# Changing a minibinder against a Clostridiaceae HD domain-containing protein

Target sequence, possibly a single domain of the protein: MNFLALKIAWDVHKEQLRKGSRDPYIIHPIEVAVILYENGADEDILNAALLHDTIEDTKGDKKELINIIKQNFNKRTLDLILAVSEPLKISGSLSQEEEIKTWKYRKEHTIEFVKNSSRDVKMLICADKLSNIRSTYKEYKKVGKKVWENFNAGYREQKWYYLSLVEALSELQGFKMYDEFKCLVNEIFND

Starting binder, 64 residues: MIRELKKIFFKIFFHFLDQDLDDESIDFLEDILRKILKRLFPDYPKEREIFKNKFKEAVEKKRK

Predicted structure:
């Protein structure tokens, strides 16, 4: 993975905190890159992992950031980043109210996209969601079901979403990251 | 929890040391590491210092 990708991710995320915990957001793209590295991802996927939330989350000019990524990496890296970015978040600012109201619609589109995506995109999404569910699991152990109060949707909606992702990512059976993802989802969302 | 986060940070920060980085980039890595460790492990100053010293040792070996 390229040092410039870490530098860009830091510049975007350095003041950002994760929902549910007060951890620095930068630990998320770092963890995603480490998960993918341990699962045999190539350099373009690793660079995309470090950068995957930068276009969505930058407070600066998104077109300028896209151009910086395009100039300093390659088309495949940029295409991977864009593929895992939510179109509504890139195209314009959603208000907090709009994010809550559109949650299920956005996740339905994500699930359908994941089902039809390439193996490379599925790998990136799997590592991303594994990092998210690891963080949620740690908070769940501390506060139980109250962890879901920090999210736009409650326990039942989150259960539906994560179980749907397990199915949509099933092409990745055999990867350690997929096995862990499925295991943690089933541990958190037991009935 | 502390053990897993240390493992993640060891992997990525030492990975970048294997690249041919200039002194400014290495100083940036040390600064980021210090800020992240202080934020994640505010109650573990001894563990933070051990991690920083291991990274500094690795940096010094690379500079030689």
């Amino acid at each position: 993975m390229n040092f410039l990708a870490l530098k860009i991710a830091w510049d975007v995320h350095k003041e950002q905190l994760r929902k549910g915990s007060r951890d620095p957001y930068i630990i998320h793209p770092i963890e995603v890159a480490v998960i993918l590295y341990e699962n045999g991802a190539d350099e373009d996927i690793l660079n995309a992992a470090l950068l995957h939330d930068t276009i969505e989350d930058t407070k600066g000019d998104k077109k300028e950031l896209i151009n910086i990524i395009k100039q300093n990496f390659n088309k495949r890296t940029l295409d991977l980043i864009l593929a895992v970015s939510e179109p509504l978040k890139i195209s314009g600012s959603l208000s907090q109210e709009e994010e809550i109201k559109t949650w299920k619609y956005r996740k339905e589109h994500t699930i359908e996209f994941v089902k039809n995506s390439s193996r490379d995109v599925k790998m990136l999404i799997c590592a991303d969601k594994l990092s998210n569910i690891r963080s949620t699991y740690k908070e769940y152990k501390k506060v139980g079901k109250k962890v879901w109060e920090n999210f736009n949707a409650g326990y039942r909606e989150q259960k539906w979403y994560y179980l749907s992702l397990v199915e949509a990512l099933s092409e990745l059976q055999g990867f350690k990251m997929y096995d862990e993802f499925k295991c943690l989802v089933n541990e958190i969302f037991n009935d | 929890m502390i053990r897993e986060l240390k493992k993640i940070f060891f992997k990525i920060f030492f990975h970048f040391l294997d690249q041919d980085l200039d002194d400014e980039s290495i100083d940036f890595l040390e600064d980021i590491l210090r800020k992240i460790l202080k934020r994640l492990f505010p109650d573990y100053p001894k563990e933070r210092e051990i991690f920083k010293n291991k990274f500094k040792e690795a940096v010094e070996k690379k500079r030689k």

The site is mostly helical. Binder helix 1 lies against target M1, F3, L6, I30, E31 and E38, while helix 2 covers target F3, K7, W10, P24, I26 and I27. Charged target residues, including R134 and E180, lie nearby.

Every structure here, and every verdict on whether binding rises, falls or holds, is computed rather than measured.

## Trial 1: I8->S and R39->H

This variant is predicted to gain affinity over the start and becomes the running best. Binder I8 rests against target E31, whereas S8 touches V34 and hydrogen-bonds to E38. A hydroxyl plausibly suits these acidic surroundings better than a hydrocarbon. H39 keeps the arginine's contact with target P24. Either change could be responsible.

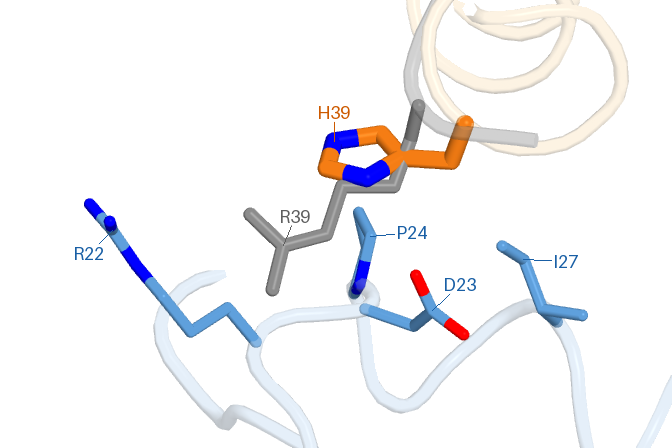
R39->H near target D23, P24 and I27, with the old side chain gray, the new one orange and target residues blue. Dashes in these pictures mark polar contacts in a single prediction; the text goes by what most predictions agree on, which may be fewer bonds.

## Trial 2: Q19->L

Predicted binding is equivalent, so the running best stands. In the binder's loop, Q19 hydrogen-bonds to the backbone of target M1 and F3. Leucine's side chain cannot do that and only grazes M1. Those bonds may add little, perhaps because water competes for them.

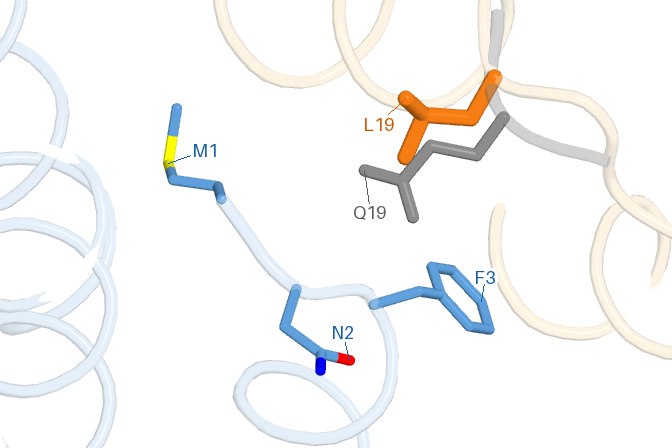
Q19->L beside target M1, N2 and F3.

## Trial 3: L5->R

I'd call L5->R a predicted winner, and it is carried forward. Binder L5, early in helix 1, lies against target E31. Arginine instead forms a salt bridge with E180 and rests against R134. The bridge apparently outweighs the cost of bringing two positive charges together.

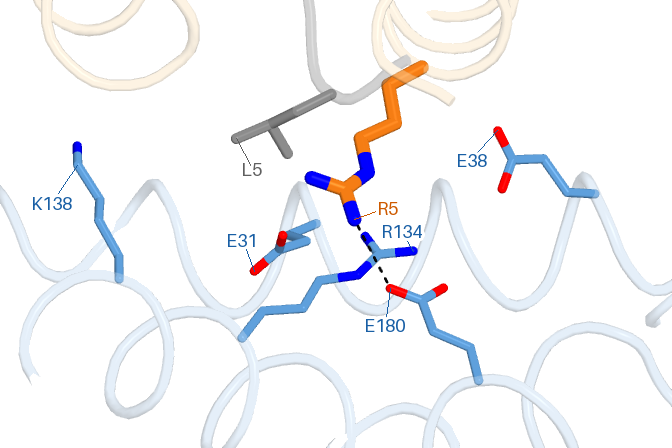
L5->R among target E31, R134 and E180.

## Trial 4: L21->V, F28->Y and K35->M

This mutant shows diminished binding in the model and is dropped. Binder V21 still touches target F3, and M35 adds P24 and I26 to the lysine's contact with W10. Y28 keeps F3, K7 and W10 but loses L6. Its hydroxyl may sit poorly in this largely nonpolar patch, though the changes cannot be separated.

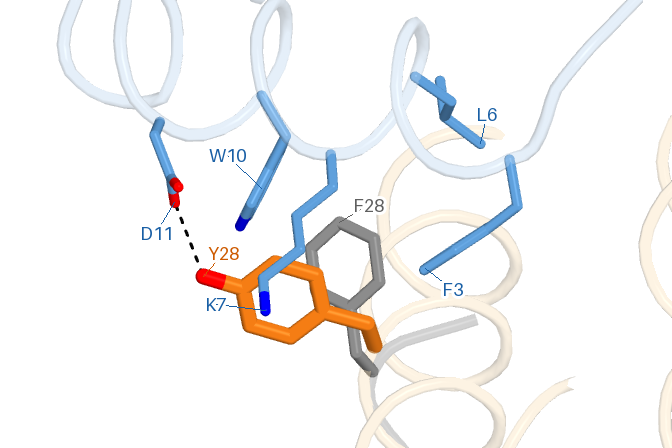
F28->Y beside target F3, L6, K7 and W10.

## Trial 5: R5->E and S25->P

The variant is expected to lose affinity, and neither change stays. Binder E5 trades the salt bridge with target E180 for one with R134, but lies near two like charges, E31 and E180. P25 loses serine's contact with target F3, and proline can disturb a helix. Either effect could account for the loss.

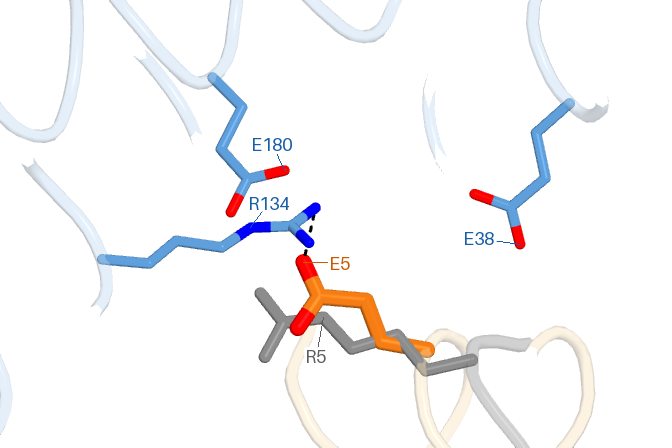
R5->E near target E38, R134 and E180.

## Trial 6: F9->I, F28->Y, K35->N and H39->Q

Against the running best, predicted binding is worse, so all four are discarded. The binder shifts on the target, and its R5 leaves E180 for D23. Position 9 moves from target I30 to I27. Y28 hydrogen-bonds to target D11 but loses L6 and W10, while N35 stays on W10. Q39 keeps P24, gives up D23 and I27, and bonds to the target's K14 backbone. The new hydrogen bonds seemingly fail to repay what the shift costs.

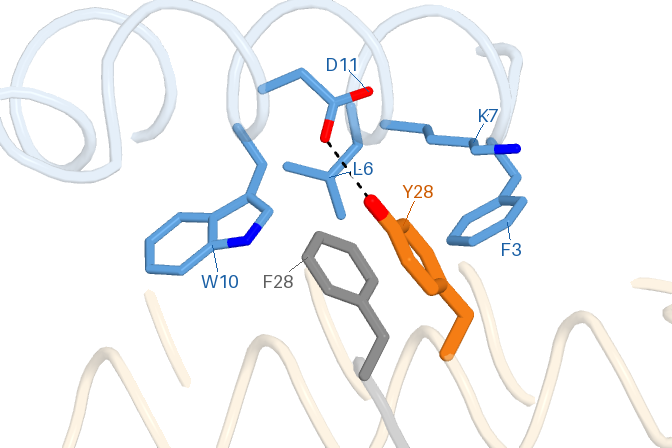
F28->Y with target L6, W10 and D11.

## Trial 7: F16->I and L21->F

I'd call this pair a predicted loser, and it is set aside. Binder F16, late in helix 1, spans target M1, N2, F3 and L6, and isoleucine no longer reaches M1. In the loop, F21 loses leucine's hold on target F3. Both changes thin the packing around the target's N-terminus, a likely reason for the decline.

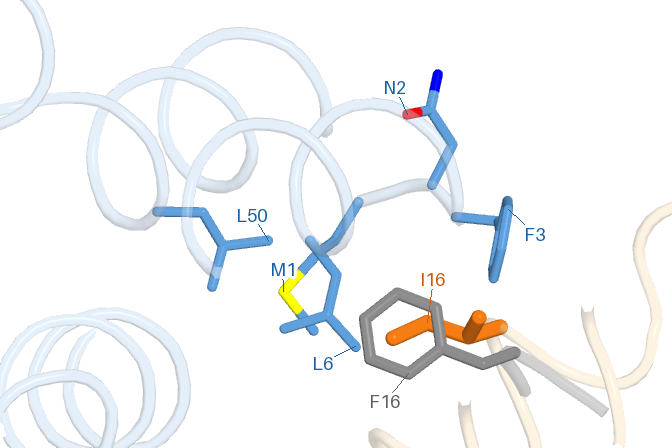
F16->I near target M1, N2, F3 and L6.

## Trial 8: I12->V and F28->M

Modelled binding is enhanced, making this mutant the running best. Binder V12 retains target M1, V34 and Y37, and M28 retains F3, L6, K7 and W10. Elsewhere, binder K11, K35 and I36 pick up target Y37, P24 and I30, respectively. Smaller or more flexible side chains may let the helices settle, but the unchanged contacts at 12 and 28 do not explain the gain.

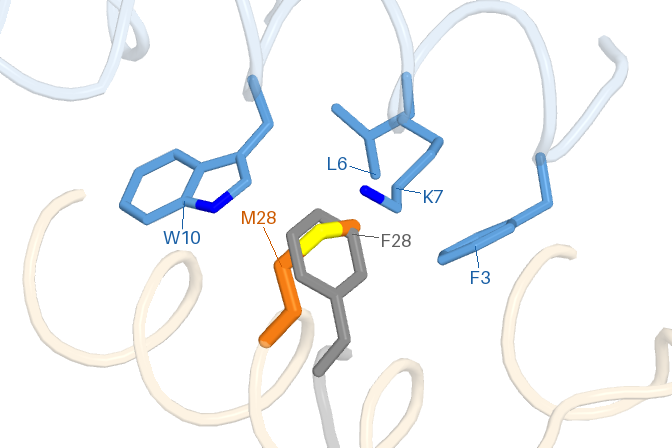
F28->M against target F3, L6, K7 and W10.

## Trial 9: S25->E, K35->L and I36->S

This variant gains predicted affinity, and all three helix 2 changes are kept. Binder E25 maintains serine's contact with target F3 and adds a salt bridge to K7. L35 stays on W10 but loses P24, while S36 largely gives up isoleucine's packing against I27 and I30. Meanwhile, binder F13 reaches target I30 and F16 reaches L50. The salt bridge is a plausible contributor, though it is not tested alone.

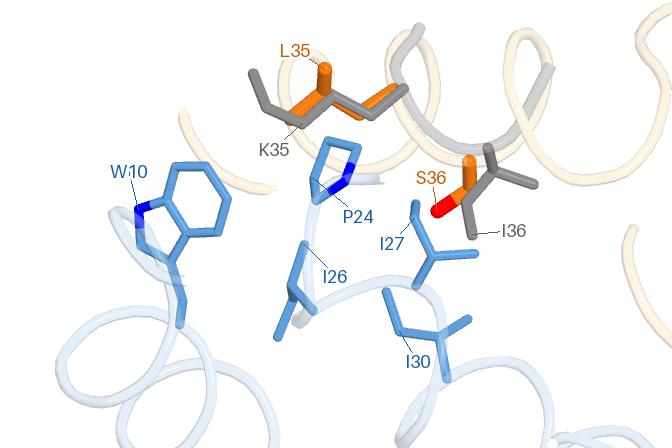
K35->L and I36->S near target W10, P24, I27 and I30.

## Trial 10: F16->L

The computed result matches the running best, which keeps F16. Leucine holds target M1 and F3 but lets go of N2, L6 and L50. The full reach of the ring therefore seems dispensable. The isoleucine in trial 7 lost M1, although that trial also changed binder position 21.

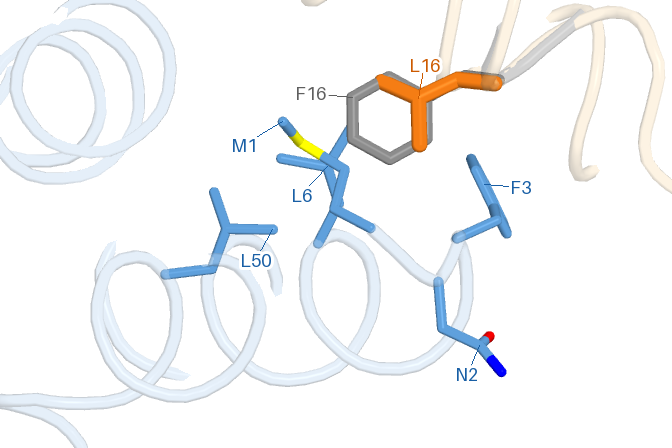
F16->L beside target M1, F3, L6 and L50.

## Trial 11: E4->Q, L21->I and K61->I

I'd call these changes neutral for predicted binding, and none is adopted. Binder Q4 removes a negative charge near target E38 but scarcely touches it. I21 meets target F3 just as leucine does. Position 61, in helix 3, makes no lasting target contact with either side chain.

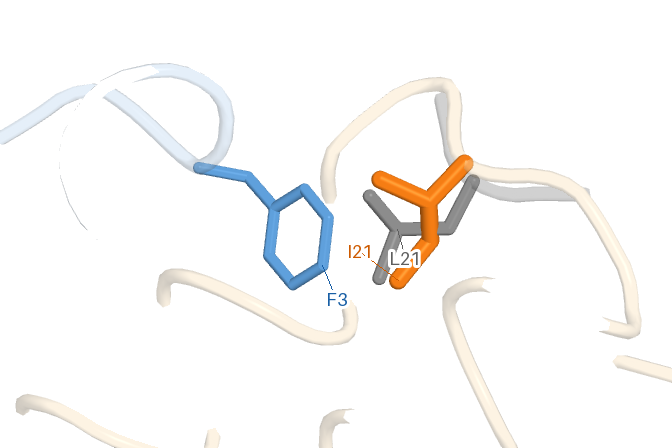
L21->I next to target F3.

## Trial 12: F9->G and F13->H

Predicted binding is greatly diminished, and the mutant is rejected. Binder F9 and F13, a turn apart on helix 1, cover target V34 and I30. G9 hardly reaches V34, and the more polar H13 has no stable target contact. Uncovering these nonpolar residues is probably costly, and glycine may also loosen the helix.

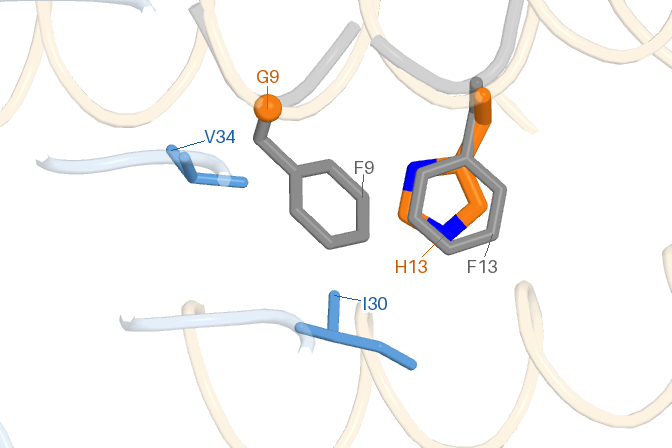
F9->G and F13->H facing target I30 and V34.

## Trial 13: K11->F and F16->W

The variant is expected to keep its affinity, leaving the running best unchanged. Binder F11 touches target Y37, as lysine does. W16 retains phenylalanine's contacts except N2 and hydrogen-bonds to the target's M1 backbone. However, binder F9 loses target V34 and H15 loses M1, so gains and losses may cancel.

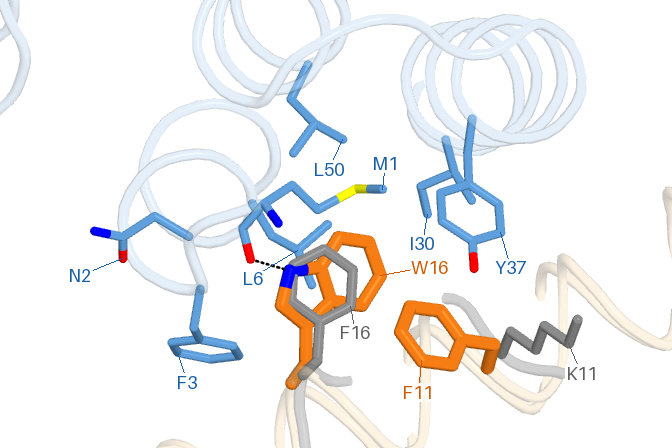
F16->W and K11->F near target M1, F3, L6, Y37 and L50.

## Trial 14: R5->D, V12->F and M28->V

Modelled binding falls below the running best, so these changes are left behind. Binder D5 loses target R134 and the E180 salt bridge, only brushing E38. F12 adds target A33 to valine's contacts, and V28 keeps F3, K7 and W10. Binder E25 also loses its bridge to K7. The missing bridges may explain the drop, and the bulkier F12 could disturb the fit.

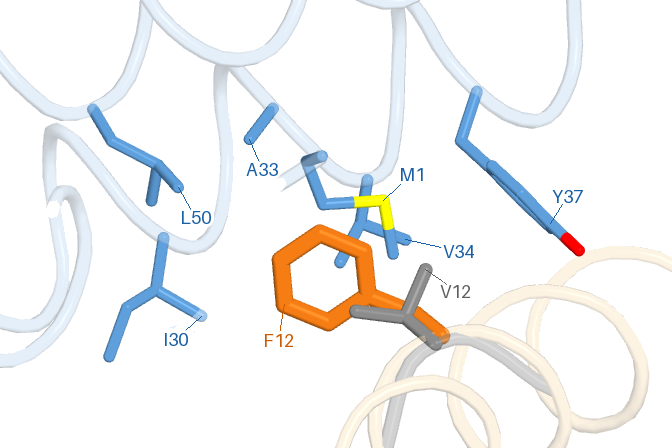
V12->F among target M1, A33, V34 and Y37.

## Trial 15: M1->G, K11->E, D31->F and I32->L

I'd call this set a predicted winner, and all four changes are kept. Replacing binder M1 with glycine removes a contact with target E180. E11 keeps lysine's packing on target Y37 and adds a hydrogen bond to it. Binder D31 has no lasting target contact, but F31 lies against W10, which L35 now leaves. L32 adds target I26 to isoleucine's L6 and W10. Both the nonpolar packing and the hydrogen bond could contribute.

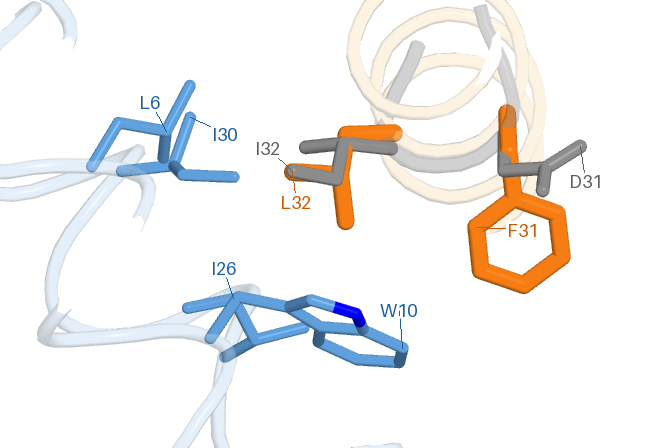
I32->L and D31->F around target L6, W10 and I26.

## The best design

The trial 15 design is the best overall. It is predicted to bind far better than the start, with a confidently modelled interface.

Final sequence: GIRERKKSFFEVFFHFLDQDLDDEEIDMLEFLLRLSLKHLFPDYPKEREIFKNKFKEAVEKKRK

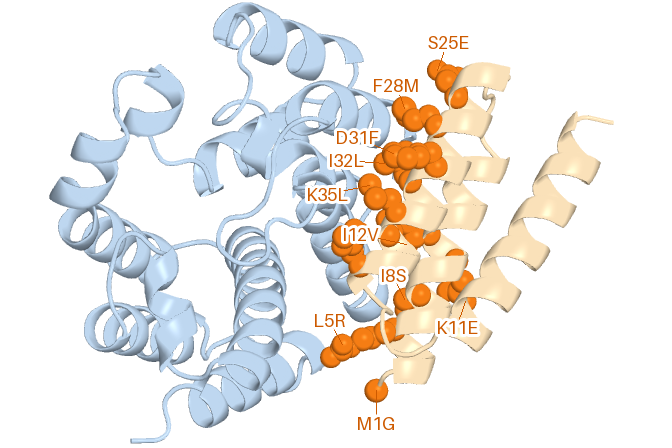
The final complex, with the target pale blue, the binder pale orange and side chains that differ from the start as orange spheres.

## What this target wants from a binder

The predictions favor broad nonpolar coverage. On binder helix 1, that means F9 and F13 over target V34 and I30, valine at 12, and a sizeable hydrophobe at 16, where phenylalanine and leucine perform alike. Loop position 21 suits leucine or isoleucine against target F3. On helix 2, M28, F31 and L32 gather around target W10, while L35, H39 and L40 cover I27.

Around that core, the favored designs pair binder R5 with target E180, E25 with K7, E11 with Y37 and H39 with D23, and place a small serine at 8.

The predictions argue most strongly against removing both rings at binder positions 9 and 13. Acids at 5, phenylalanine at 12 or 21, proline at 25 and tyrosine at 28 also appear only in designs predicted to be weaker, though always alongside other changes.